# Substitutions in a minibinder against a septum formation initiator family protein

The target is a bacterial protein of the septum formation initiator family, possibly a single domain of it. Its site consists mainly of loops, bordered by helix and strand.

Target sequence: MAEDPMEDAVTIEKLLGRKPQGKYEVAVRRVDGTPRVIKNAPFLDDGTPMPTTYWLVDPEDRLRISRLESTGAIDEAETEIGLDRLNESHLHYEEERNKAIGKDHKGPRPSGGVGGTRRGIKCLHAHYAWFLAGGNDPVGVWIENRLKIDKEINKWTQL

Starting binder, 91 residues: MKKKAKASITSDGKKVDVKLDGNLLTVTLTDGDKVDTFTKDVSKGGYGEVFEQAEKENSHFDLDAFEDYVAHLIFEKFDLAIKIDPLEEEN

All structures and binding outcomes here are computed, and none is measured in the laboratory. Each mutant is made from, and compared with, the best binder so far, called the template. The first template is the starting binder, which has no reliable modelled position on the target.

## 1. Binder positions 59 and 83

With serine 59 changed to phenylalanine and lysine 83 to arginine, the binder is predicted to bind about as avidly as the template. Both residues lie in loops. Neither sequence docks convincingly, so no contacts can be assigned, and the template stays.

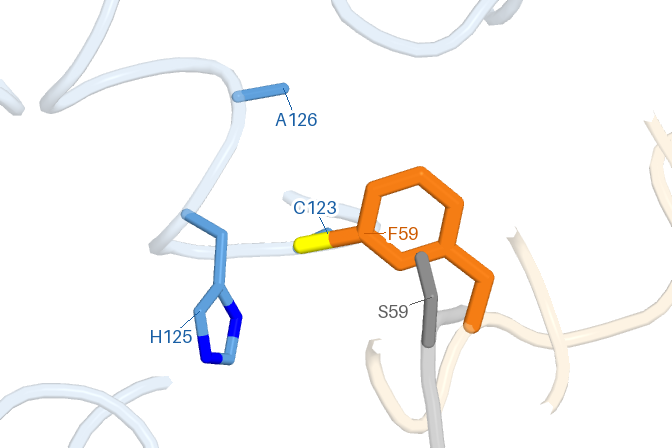
Serine 59 to phenylalanine with target Cys123, His125 and Ala126, showing the old side chain in gray, the new in orange and target residues in blue. Here and below, any dashes link polar atoms that lie close in one sampled model; the text goes by what most predictions agree on, which may be fewer bonds.

## 2. Binder positions 53 and 57

For glutamine 53 to methionine and glutamate 57 to glutamine, the predicted binding outlook is positive. A defined pose emerges, with both substitutions in helix 1. Met53 packs against target Leu16 and Trp55, and Gln57 also rests on that tryptophan. Adding a flexible nonpolar side chain and removing a charge plausibly suit this hydrophobic patch, although their effects cannot be separated. This mutant becomes the template.

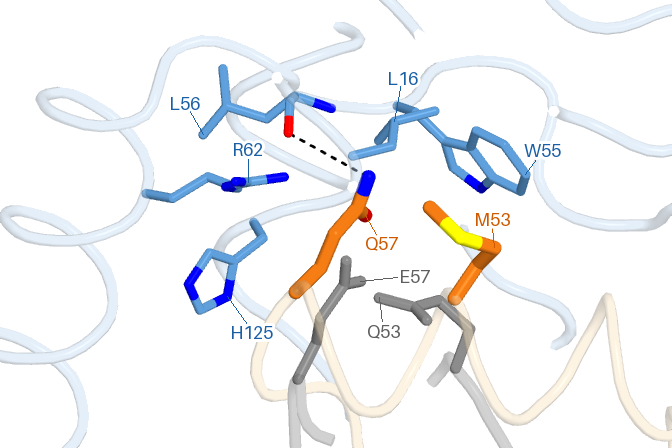
Glutamine 53 to methionine and glutamate 57 to glutamine with target Leu16, Trp55 and His125, the old binder overlaid on the new pose.

## 3. Binder positions 62, 69 and 75

With aspartate 62 to valine, tyrosine 69 to arginine and phenylalanine 75 to tryptophan installed, the model predicts an inferior binder. In the template, loop residue Asp62 grazes target Gly115 to Thr117 and Lys122. In helix 2, Tyr69 packs on target Thr48, and Phe75 on target Lys106 to Pro108. The mutant no longer docks reliably, perhaps because this aromatic packing is disturbed, and is discarded.

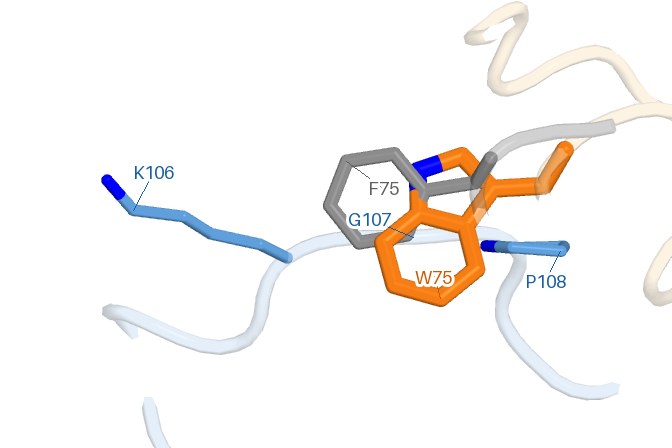
Phenylalanine 75 to tryptophan with target Lys106, Gly107 and Pro108.

## 4. Binder positions 68 and 75

Changing aspartate 68 to glutamate and phenylalanine 75 to tyrosine is expected to make binding far less avid. The template's Asp68, in helix 2, hydrogen bonds to the backbone and side chain of target Ser111 and packs against target Pro49 and Pro110. Glutamate keeps the charge but may overreach, while tyrosine brings a hydroxyl to the ring lying on target Lys106 to Pro108. Either could explain why the pose becomes uncertain. The template is retained.

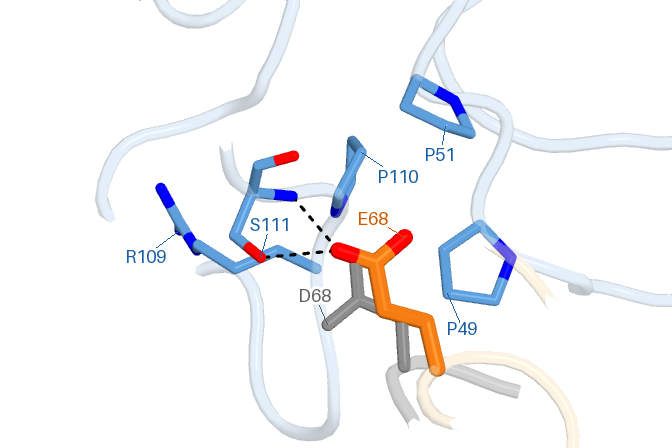
Aspartate 68 to glutamate with target Pro49, Pro110 and Ser111.

## 5. Binder positions 50 and 62

For valine 50 to isoleucine and aspartate 62 to histidine, the computed outlook is roughly neutral. In helix 1, Ile50 packs against target Leu44 and Met50, which valine only brushes, while His62 finds no lasting partner. The binder's Phe61 gains packing and its Asp64 forms a salt bridge with target Lys122, but its Asn58 and His72 lose contacts. These changes may cancel, and neither substitution is kept.

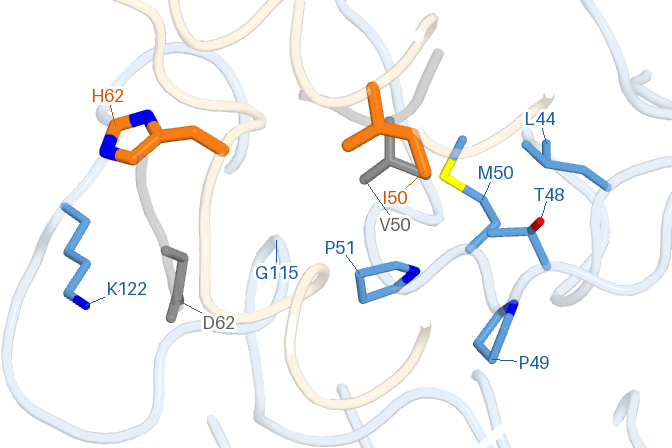
Valine 50 to isoleucine and aspartate 62 to histidine with target Leu44, Met50, Gly115 and Lys122.

## 6. Binder positions 52, 57 and 68

With glutamate 52 to serine, glutamine 57 to methionine and aspartate 68 to threonine installed, the predicted binder is far inferior. No dependable pose remains. Serine cannot reproduce the salt bridge from Glu52 in helix 1 to target Arg18, and threonine lacks the carboxylate that engages target Ser111. The residue resting on target Trp55 also changes, so the cause is unresolved. The mutant is discarded.

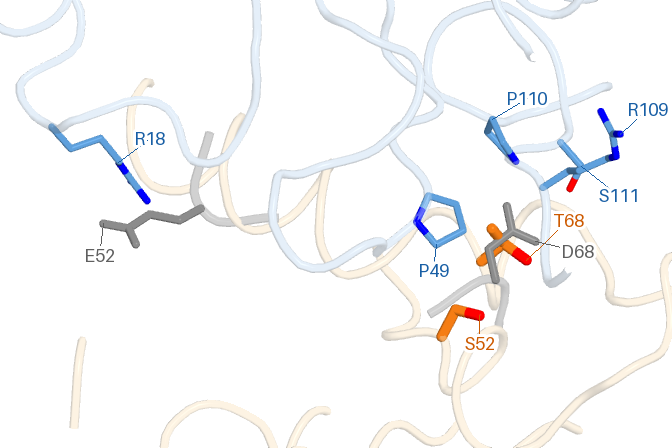
Glutamate 52 to serine and aspartate 68 to threonine with target Arg18, Pro110 and Ser111.

## 7. Binder positions 49, 50 and 67

Changing glutamate 49 to alanine, valine 50 to leucine and glutamate 67 to arginine should leave predicted binding about as avid as before. Ala49 preserves packing on target Gln21, and Leu50 reaches target Leu44, Met50 and Trp55. However, Arg67 in helix 2 puts positive charge near target Arg118, and the binder's Asn58 and His72 lose packing. These drawbacks may offset the fuller hydrophobic contact. The template is unchanged.

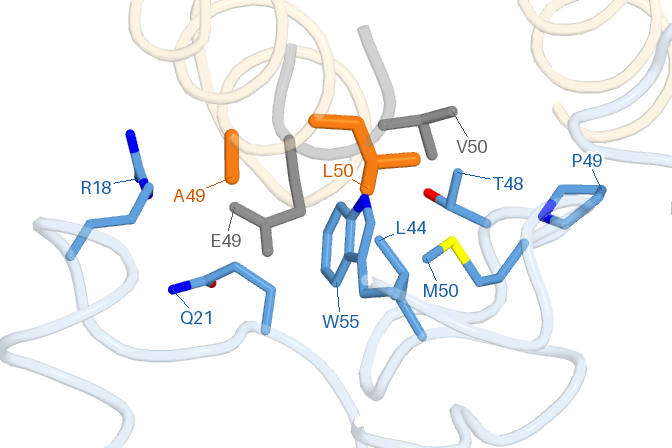
Glutamate 49 to alanine and valine 50 to leucine with target Gln21, Leu44, Met50 and Trp55.

## 8. Binder positions 52, 64 and 81

For glutamate 52 to tyrosine, aspartate 64 to tyrosine and alanine 81 to lysine, the predicted outlook is positive. Tyr52 trades the salt bridge with target Arg18 for packing against it and a hydrogen bond to the target Leu16 backbone. Tyr64, in helix 2, gives up a salt bridge with target Arg118 and only skims that loop, while Lys81 grazes target Gly107. The binder's Glu49 gains packing, and its Lys83 no longer sits near target Arg118, possibly easing repulsion. All three substitutions enter the template.

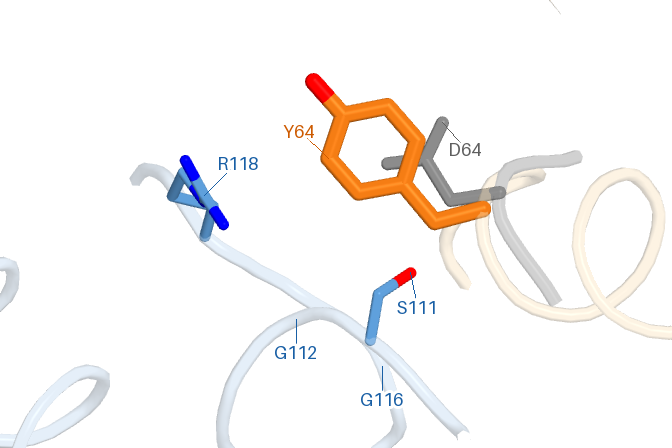
Aspartate 64 to tyrosine with target Ser111, Gly112, Gly116 and Arg118.

## 9. Binder positions 49, 59 and 62

With glutamate 49 to glutamine, serine 59 to valine and aspartate 62 to glutamine installed, a far inferior binder is predicted. The template's Glu49 now forms a salt bridge with target Arg18 and a hydrogen bond to the target Gln21 backbone, while Ser59 and Asp62 lie lightly against target Lys122. Removing acids beside these basic residues may explain the loss of a defined pose, although each was replaced without evident cost in an earlier template. The mutant is discarded.

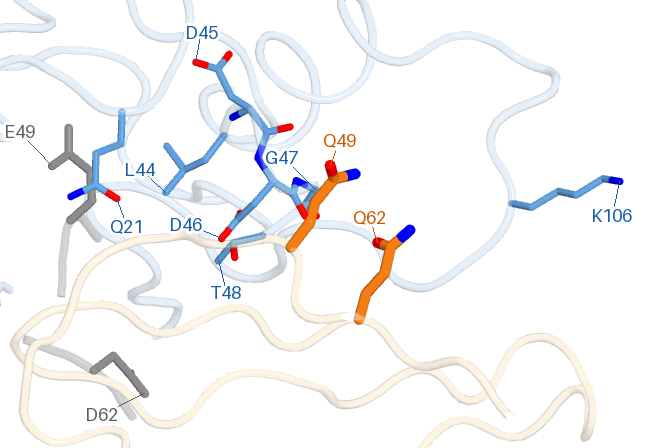
Glutamate 49 to glutamine and aspartate 62 to glutamine, overlaid on the template's pose, with target Gln21, Leu44 and Lys106.

## 10. Binder positions 47, 75 and 76

Changing tyrosine 47 to isoleucine, phenylalanine 75 to tryptophan and glutamate 76 to histidine is predicted to give less avid binding. Ile47 still skims target Thr48, Trp75 covers the same residues as phenylalanine, and His76 loses a faint contact with target Asp46. The binder's Gln57 gains hydrogen bonds, but its Tyr69 and His72 both stop packing on target Thr48, suggesting that helix 2 seats less well. The template stays.

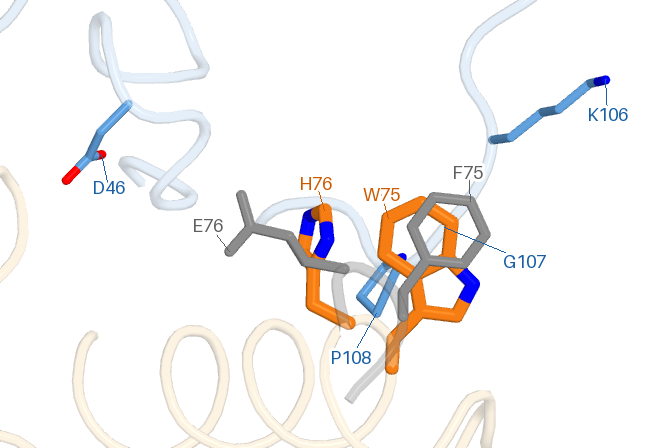
Phenylalanine 75 to tryptophan and glutamate 76 to histidine with target Asp46 and Lys106 to Pro108.

## 11. Binder positions 47, 48 and 65

For tyrosine 47 to tryptophan, glycine 48 to alanine and alanine 65 to valine, the predicted outlook is strongly positive. Trp47 makes no persistent contact, and Ala48, like glycine, only brushes target Arg18, though alanine may stabilize helix 1. In helix 2, Val65 packs on target Gly116, whereas alanine rests on target Pro51. The binder's Phe61 gains packing on target Gly115 and Gly116, and its Ser59 hydrogen bonds to the target Lys122 backbone. A closer fit to this glycine-rich loop may outweigh contacts lost elsewhere. The three substitutions are carried forward together.

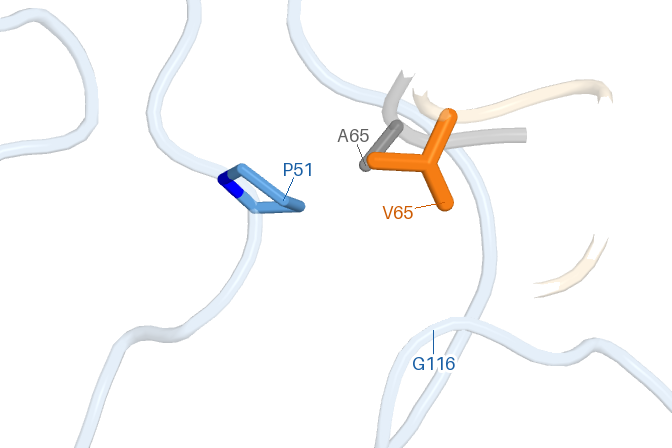
Alanine 65 to valine with target Pro51 and Gly116.

## 12. Binder positions 52, 53 and 64

With tyrosine 52 to tryptophan, methionine 53 to glutamate and tyrosine 64 to leucine installed, the modelled binder is far inferior. Trp52 keeps target Arg18 but loses target Leu16. Glu53 also leaves that leucine, while forming a salt bridge with target Arg62. Tyr64, by now lying across the glycine-rich loop and hydrogen bonded to the target Thr117 backbone, gives way to a leucine with no stable contact. The binder's Phe61 and Asp62 also lose contacts there. The new ion pair apparently cannot compensate, and the template is retained.

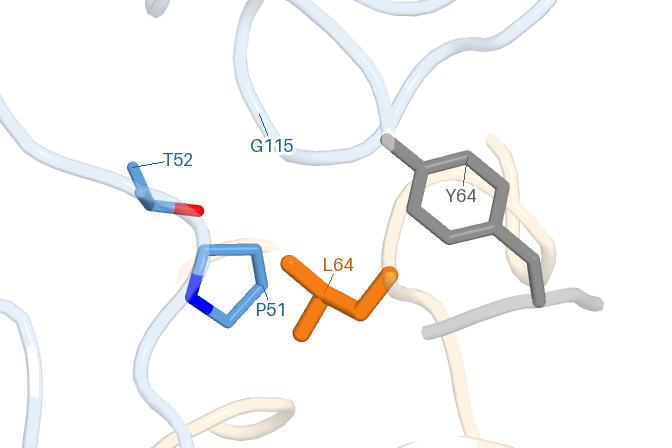
Tyrosine 64 to leucine with target Pro51, Thr52 and Gly115, the old binder overlaid on the new pose.

## 13. Binder positions 52, 57 and 65

Changing tyrosine 52 to methionine, glutamine 57 to histidine and valine 65 to phenylalanine is expected to give far less avid binding. Docking becomes unreliable. Methionine cannot supply tyrosine's hydrogen bond to target Leu16, histidine alters the residue now packed on target His125, and phenylalanine may be too bulky beside target Gly116. None of the substitutions is kept.

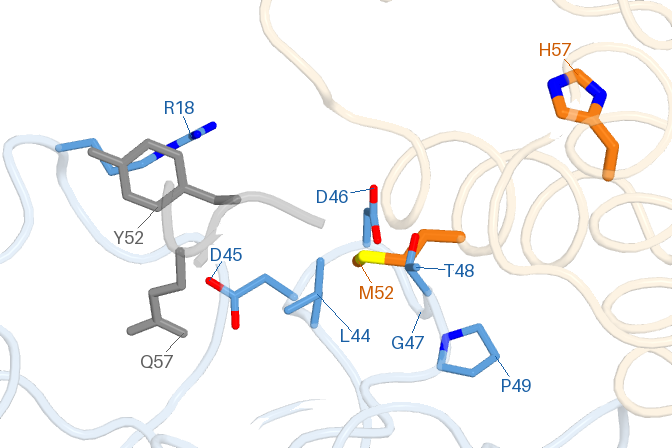
Tyrosine 52 to methionine and glutamine 57 to histidine, overlaid on the template's pose, with target Arg18, Leu44 and Asp46.

## 14. Binder positions 52, 57 and 72

For tyrosine 52 to leucine, glutamine 57 to lysine and histidine 72 to asparagine, the computed outlook is strongly negative. Again no pose is trustworthy. Leucine lacks tyrosine's hydroxyl, and lysine adds charge near target His125. In helix 2, His72 hydrogen bonds to the target Gly47 backbone and packs along target Gly47 to Pro49, a fit the smaller asparagine may not match. The mutant is discarded.

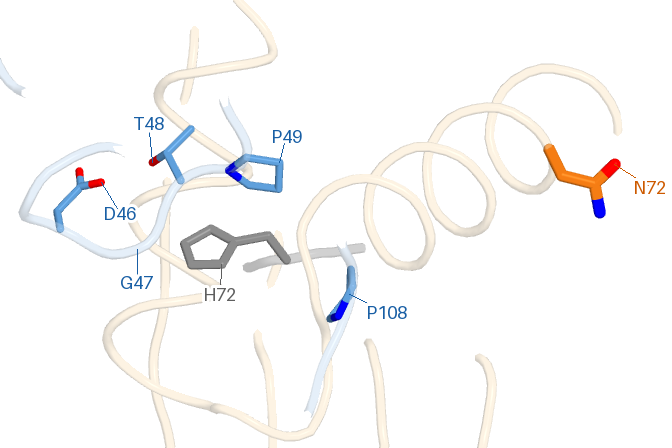
Histidine 72 to asparagine, overlaid on the template's pose, with target Gly47, Thr48 and Pro49.

## 15. Binder positions 46, 53 and 68

With glycine 46 to asparagine, methionine 53 to arginine and aspartate 68 to leucine installed, the prediction is a far inferior binder. The pose changes. Asn46 grazes target Arg18 instead of glycine's neighbors, and Arg53 abandons target Leu16, Trp55 and Arg62, possibly repelled by the last. Leu68 packs on target Pro49 and Pro51 but cannot reproduce aspartate's hydrogen bonding to target Ser111. The template stays.

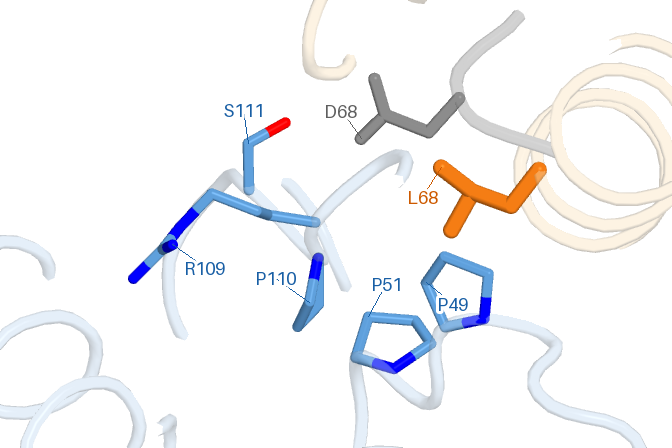
Aspartate 68 to leucine with target Pro49, Pro51 and Ser111.

## The final design and what the target favors

Mutant 11 is the best overall, combining the substitutions of mutants 2, 8 and 11. It has a confidently modelled interface and is predicted to bind far better than the starting binder.

Final sequence: MKKKAKASITSDGKKVDVKLDGNLLTVTLTDGDKVDTFTKDVSKGGWAEVFYMAEKQNSHFDLYVFEDYVAHLIFEKFDLKIKIDPLEEEN

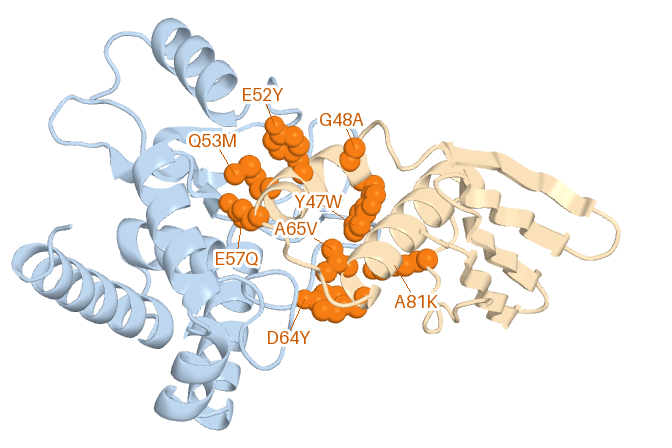
The final complex, with the target in pale blue, the binder in pale orange and side chains differing from the start as orange spheres.

Because substitutions come in groups, preferences at single positions are inferences. In binder helix 1, the predictions favor Glu49 and Tyr52 beside target Arg18, with the tyrosine also hydrogen bonding to the target Leu16 backbone. They favor nonpolar Met53 on target Leu16 and Trp55, and neutral Gln57 on target His125.

The target's glycine-rich loop, which leaves its backbone accessible, appears to suit the binder's aromatic Phe61 and Tyr64 and compact Val65, with Ser59 and Asp62 engaging target Lys122. Along helix 2, the predictions favor a short acid at 68 for target Ser111, Tyr69 and His72 against target Gly47 to Pro49, and Phe75 over target Lys106 to Pro108.

The predictions argue against charge at binder position 53, replacement of Tyr52 or Asp68, and a larger ring at 75, since every mutant with such a change fares worse. Mutants that enlarge the aliphatic side chain at 50 bring no net predicted gain.